Designing a minibinder for a bacterial SRPBCC domain-containing protein

Target sequence: MKFEITTEILINAPIDIVWKTLTNFEDYKNWNPFIINVSGEAHQGGKINVTIQNDATSKMSFKALVLENQENKQFSWRGKLLVRGIFDGEHKFRLEQIASNQTKLIHSEAFSGILVKPFLKNLQTKTKPGFERMNHALKVKLERQ

Starting binder: MSGLSKEERKQAVYDLLVREYRKAKAAGDPEEFFFTMFETHNKEPAKSPEEKIERFVDYMFED

Predicted structure:
């Protein structure tokens, strides 16, 4: 089964500033309410460890493979639960320049595997709002600069 | 999983994940582990991979 979360937000900041903030993983703990840490080798083909704040009481970390790191364009990774086909996710940040001081962030994840169906409620009620909280926090951070 | 209760669906997912974890472990590929950490406020760290799986399944089926 397949399912995609797609969110977007307009940020009144230059694309290179949005990109630098999104890829400054060391600072995530200071502003990002959803992805609280990304560590490891963030180049294409590198392996990273990602920590998610599930809710007020729990968090989890997992390994992911960086698929894309294209400056000012897109950063993506693939996580999988054990083996491919069980529960896989391709997480993507994509940037589009709207104006010199306005950038669109498209923040998405494509889910696939046999556990997508039993997990749909969680993806819709927990994961998607998490993306939206992150998007909003990024907007607030950059528009106060 | 049409026709199963919530608890039956949770058990089926748990059993699948434990089985696939044990297969991956037997193959000697630590990169097949799906969590490096699962932490819950006011609880001890999970004592085993099976406990991490149980906590994850509980979270994914939480209302």
């Amino acid at each position: 089964m397949k399912f995609e979360i797609t969110t977007e937000i307009l940020i009144n900041a230059p694309i290179d500033i949005v990109w630098k903030t999104l890829t400054n993983f060391e600072d995530y703990k200071n502003w990002n309410p959803f992805i609280i840490n990304v560590s490891g080798e963030a180049h294409q083909g590198g392996k990273i460890n990602v920590t998610i704040q599930n809710d007020a009481t729990s968090k989890m970390s997992f390994k992911a493979l960086v698929l894309e790191n294209q400056e000012n364009k897109q950063f993506s990774w693939r996580g999988k639960l054990l083996v491919r086909g069980i529960f896989d996710g391709e997480h993507k940040f994509r940037l589009e320049q709207i104006a010199s001081n306005q950038t669109k962030l498209i923040h998405s994840e494509a889910f696939s595997g046999i556990l997508v169906k039993p997990f749909l409620k969680n993806l819709q009620t927990k994961t998607k709002p998490g993306f939206e909280r992150m998007n909003h926090a990024l907007k607030v951070k950059l528009e106060r600069q | 999983m049409s026709g199963l209760s919530k608890e039956e669906r949770k058990q089926a997912v748990y059993d699948l994940l434990v089985r696939e974890y044990r297969k991956a472990k037997a193959a000697g590929d630590p990169e097949e582990f799906f969590f490096t950490m699962f932490e819950t406020h006011n609880k001890e760290p999970a004592k085993s991979p099976e406990e991490k799986i149980e906590r994850f399944v509980d979270y994914m089926f939480e209302d």

Every structure and outcome here reflects how a predictive model sees the interface, and none was measured in a laboratory.

Round 1. L17M, T36F, E39L and Y59Q put the binder far behind in the prediction. In the starting design, L17 packs against target L81 and L115, T36 hydrogen-bonds to target N49, E39 forms a salt bridge with target K59, and Y59 lies against target N54 and N122. The variant has no reliable placement, so the damage cannot be traced. The starting design remains the incumbent.

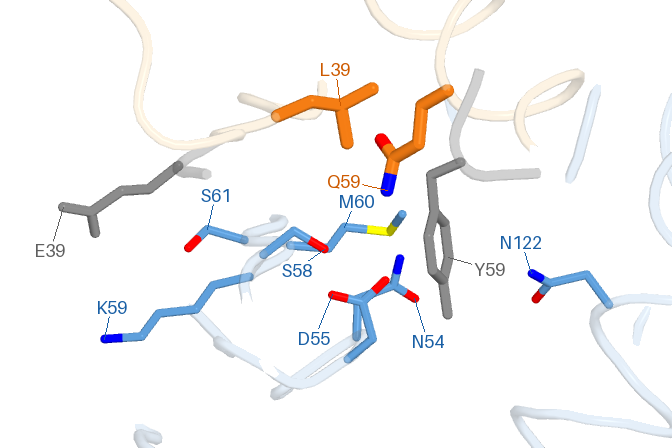
Binder mutations Y59Q and E39L near target N54, K59 and N122, with old side chains gray, new ones orange and target residues blue. In every panel, a dashed line is a polar contact in that particular model; the text counts only contacts that most of the models share.

Round 2. With L16N, F35W, F56L and Y59A, the modelled interaction gets much weaker, and no convincing complex forms. Binder L16 normally covers target I114 and L115, while F56 meets target M60, L81 and F119. Polar or smaller replacements plausibly leave these greasy surfaces poorly covered.

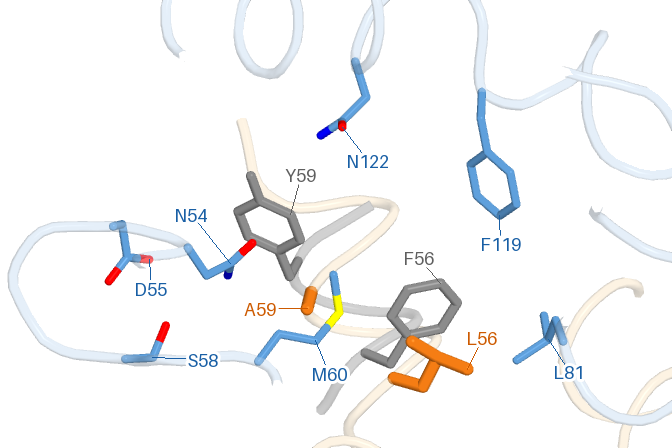
Y59A and F56L beside target N54, M60, L81 and F119.

Round 3. L16W, M37N, F38D and Y59T come out far behind in the prediction, with the binder's position unresolved. F38D puts a charge where a ring rested on target M60, a possible cost, though the binder has also lost Y59 again.

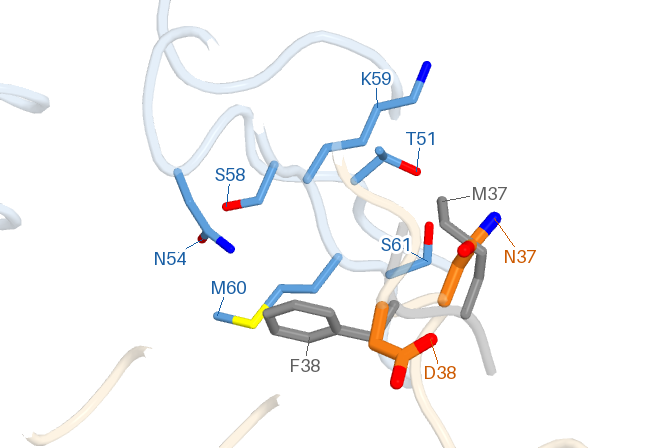
M37N and F38D near target S58, K59, M60 and S61.

Round 4. L16F, T36P and F38A come out ahead in the prediction and make the new incumbent. In the binder's first helix, the larger F16 keeps target I114 and L115 and also reaches I86. Proline in the loop trades threonine's hydrogen bonds for packing on target M60 and S61. A38 largely withdraws, while binder Y59 shifts from target N122 onto S58, K59 and M60. Better nonpolar coverage may explain the gain.

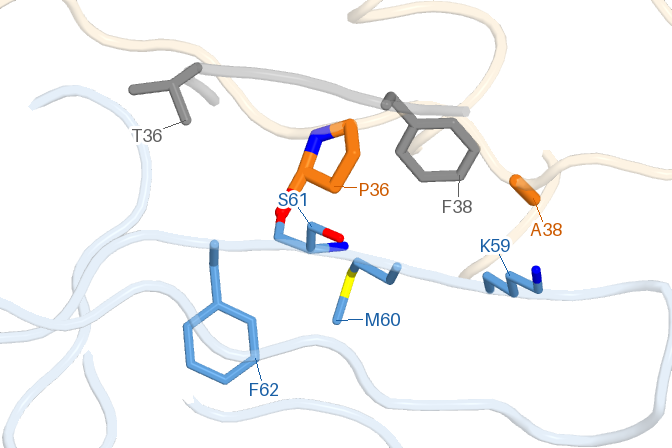
T36P and F38A beside target K59, M60, S61 and F62.

Round 5. The mutations F16K, Y21E and E39D weaken the modelled interaction. Binder K16 retains target I114 but loses I86 and L115, and E21 sets a carboxylate against target L82. Charges probably suit this hydrophobic patch less well than the rings they replace.

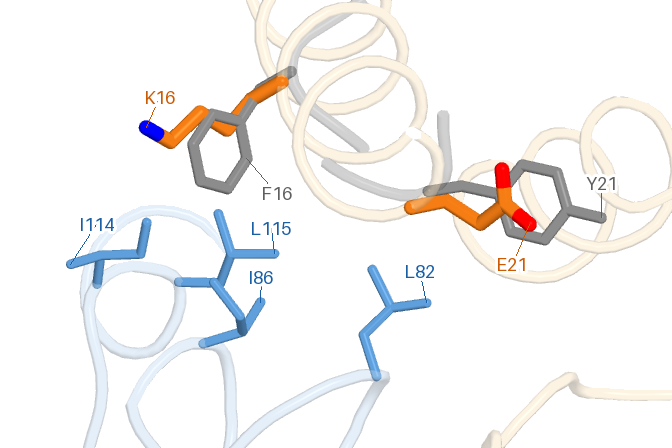
F16K and Y21E near target L82, I86, I114 and L115.

Round 6. L17R, A24G and E31K leave the design far behind in the prediction, without a dependable pose. Binder A24 and E31 only graze the target, so suspicion falls on the charged arginine placed between target L81 and L115. Glycine could also loosen the helix.

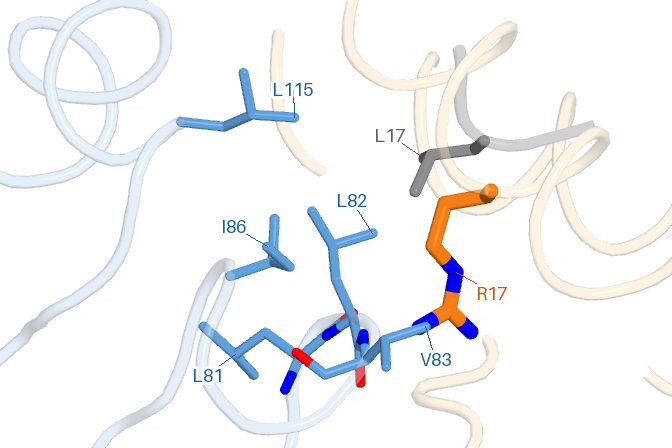
L17R among target L81, L82, I86 and L115.

Round 7. After D29Y, M37Q and A38R, the modelled interaction gets stronger, and all are carried forward. Binder Y29 packs on target V83, which aspartate only brushed. In the binder's strand, Q37 makes a backbone hydrogen bond with target S61, and R38 hydrogen-bonds to target S58 while lying on M60. Binder Y59 also regains its bond to target N122. Any of these could contribute.

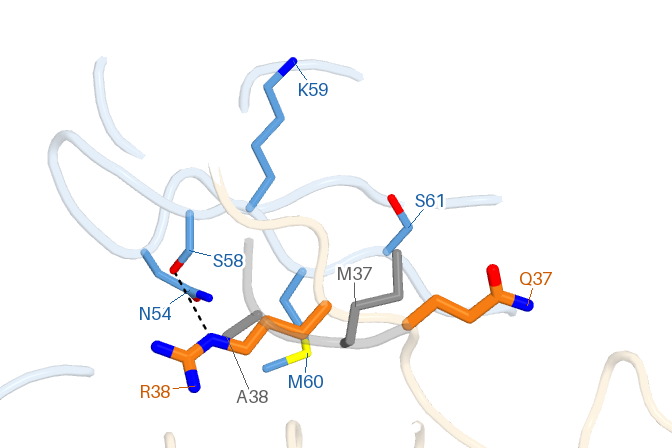
A38R and M37Q along target S58, K59, M60 and S61.

Round 8. F33S, F35I, Q37N and H41T move ahead in the prediction and become the incumbent. The binder's T41 keeps its backbone pairing with target T57 and adds a side-chain hydrogen bond to that backbone, perhaps securing the end of the strand. N37 preserves the pairing with target S61. The smaller S33 and I35 give up target K47 and L81 respectively, while binder F34 gains packing on target K80.

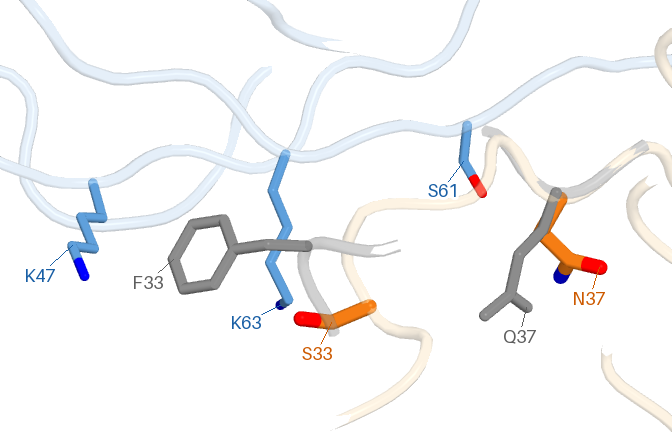
F33S and Q37N near target K47, S61 and K63.

Round 9. E20S, F34Y and R38H finish about level in the prediction, so the incumbent stays. Binder Y34 keeps phenylalanine's contacts with target K80 and L82 and adds K63, H38 still rests on target M60, and S20 draws back from target I86. Small gains and losses may cancel.

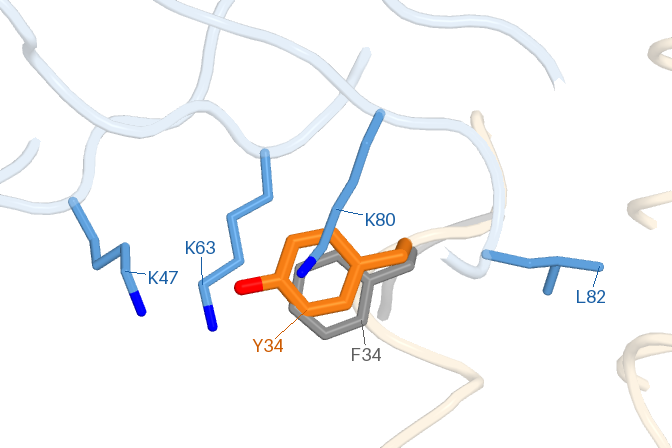
F34Y beside target K63, K80 and L82.

Round 10. With Y29E, F34Q, T41I and Y59M, the modelled interaction gets weaker. Binder E29 loses tyrosine's hydrogen bond to target K80 and its packing on V83. I41 lacks the hydroxyl that bonded to target T57, and M59 no longer reaches target K126. Q34 keeps its contacts, so the other losses seem likelier causes.

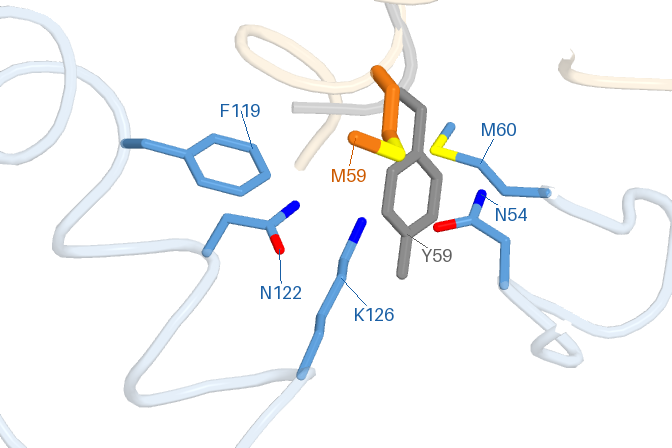
Y59M near target N54, M60, N122 and K126.

Round 11. L17A, R38Y and E39D fall behind in the prediction. Alanine is too short to reach target L81 and L115, which probably leaves a gap under the binder's first helix. Binder Y38 exchanges target M60 for S58, and D39 keeps the backbone bond to target K59.

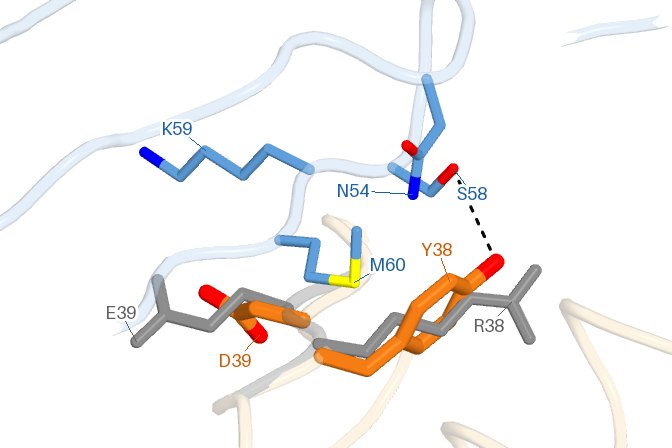
R38Y and E39D along target S58, K59 and M60.

Round 12. E20Y, F34L, F56Y and Y59R make the modelled interaction far weaker, and the binder finds no settled position. F56Y adds a hydroxyl at a nonpolar site formed by target M60, L81 and F119, and Y59R brings positive charge near target K126. Either could be costly.

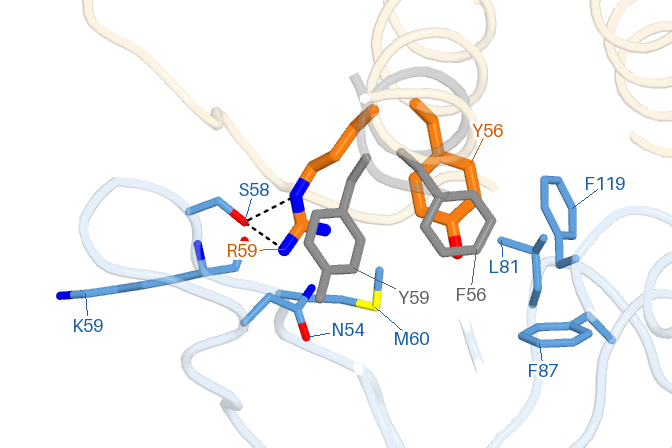
Y59R and F56Y near target M60, L81, F87 and F119.

Round 13. E20R, E39K and F61L leave the prediction essentially unchanged and are not kept. Binder R20 still packs on target I86, and L61 covers target P118 as well as F119. K39 pairs with target K59 through the backbone, which may be why reversing its charge is tolerated.

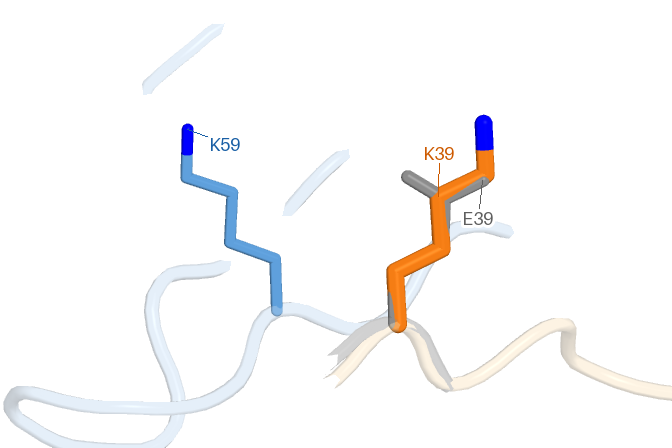
E39K beside target K59.

Round 14. F34Y, E39R and Y59H come out far behind in the prediction, yielding no trustworthy complex. Binder Y34 was tolerated in round 9, as was a positive charge at position 39 in round 13. That points, without proof, to the loss of binder Y59 and its packing on target N54, M60 and K126.

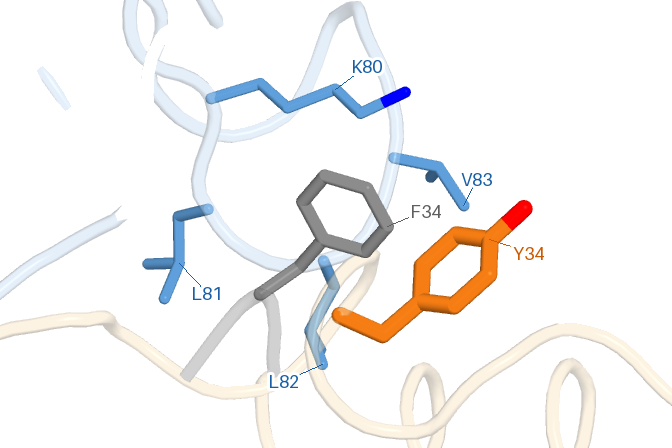
F34Y near target K80, L81, L82 and V83.

Round 15. Under Y29F, M60S and E62W, the modelled interaction weakens. Without its hydroxyl, binder F29 cannot hydrogen-bond to target K80, and it also leaves V83. The short S60 keeps target F119 but loses N122. Binder W62 packs on target K126 and removes a like charge near target D55, apparently too little to compensate.

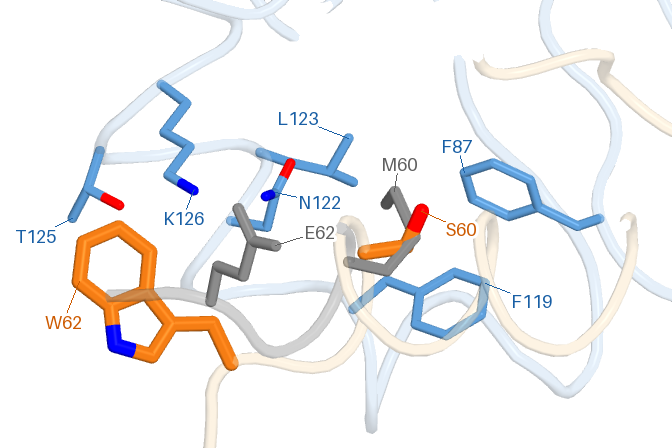
M60S and E62W near target F119, N122 and K126.

Round 16. M1I, E39M and Y59R trail far behind in the prediction, with no credible docking. Binder M1 has no stable target contact, and E39 pairs through its backbone, so replacing Y59 with arginine is again the leading suspect.

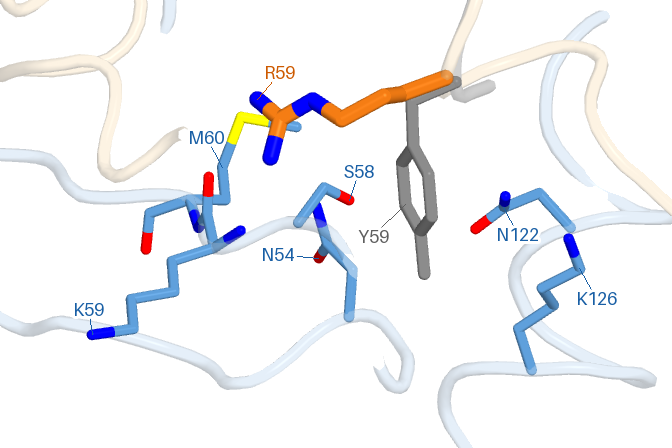
Y59R among target N54, M60, N122 and K126.

Round 17. F16M, L17Y and T41L come out behind in the prediction. Binder M16 keeps target I114 and L115, but the bulkier Y17 swaps target L115 for L82, and binder F34 loses its backbone bond to that same L82. Crowding is a possible reason. Binder L41 also forfeits threonine's side-chain bond to target T57.

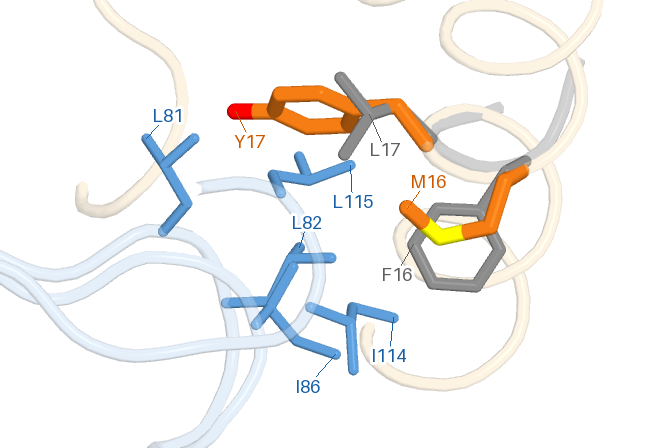
L17Y and F16M near target L81, L82, I114 and L115.

The best design is the incumbent from round 8, which comes out far ahead of the start in the prediction and has a confidently modelled interface. It carries L16F, D29Y, F33S, F35I, T36P, M37N, F38R and H41T.

Final binder: MSGLSKEERKQAVYDFLVREYRKAKAAGYPEESFIPNRETTNKEPAKSPEEKIERFVDYMFED

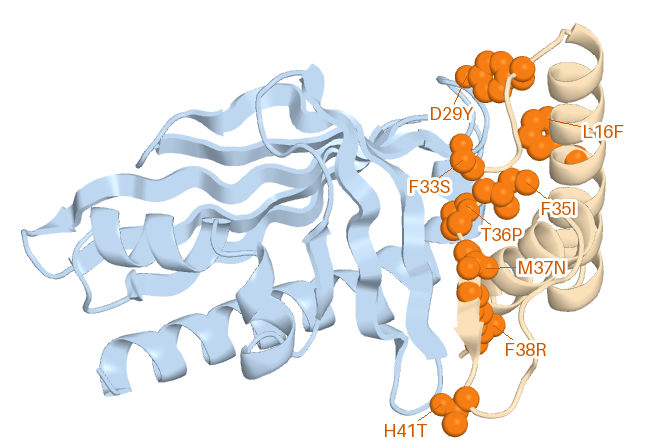
The final complex, with the target pale blue, the binder pale orange and side chains that differ from the start as orange spheres.

Since mutations always came in groups, the preferences at single positions are inferences. The predictions favor nonpolar cover for target M60, L81, L82, I114, L115 and F119, supplied by binder V13, F16, L17, P36, F56 and M60, with an aromatic ring at 34. They also favor a binder strand that pairs with target S61, K59 and T57 through positions 37, 39 and 41. Hydroxyl groups appear useful at binder T41, for the backbone of target T57, and at Y29, for target K80. Binder positions 20, 38 and 39 tolerate some variety.

Above all, the predictions favor keeping binder Y59 and L17, since every variant that replaces either falls behind. They argue against putting charge on the hydrophobic patch, shrinking the side chains that cover it, or removing the hydroxyls at binder positions 29 and 41.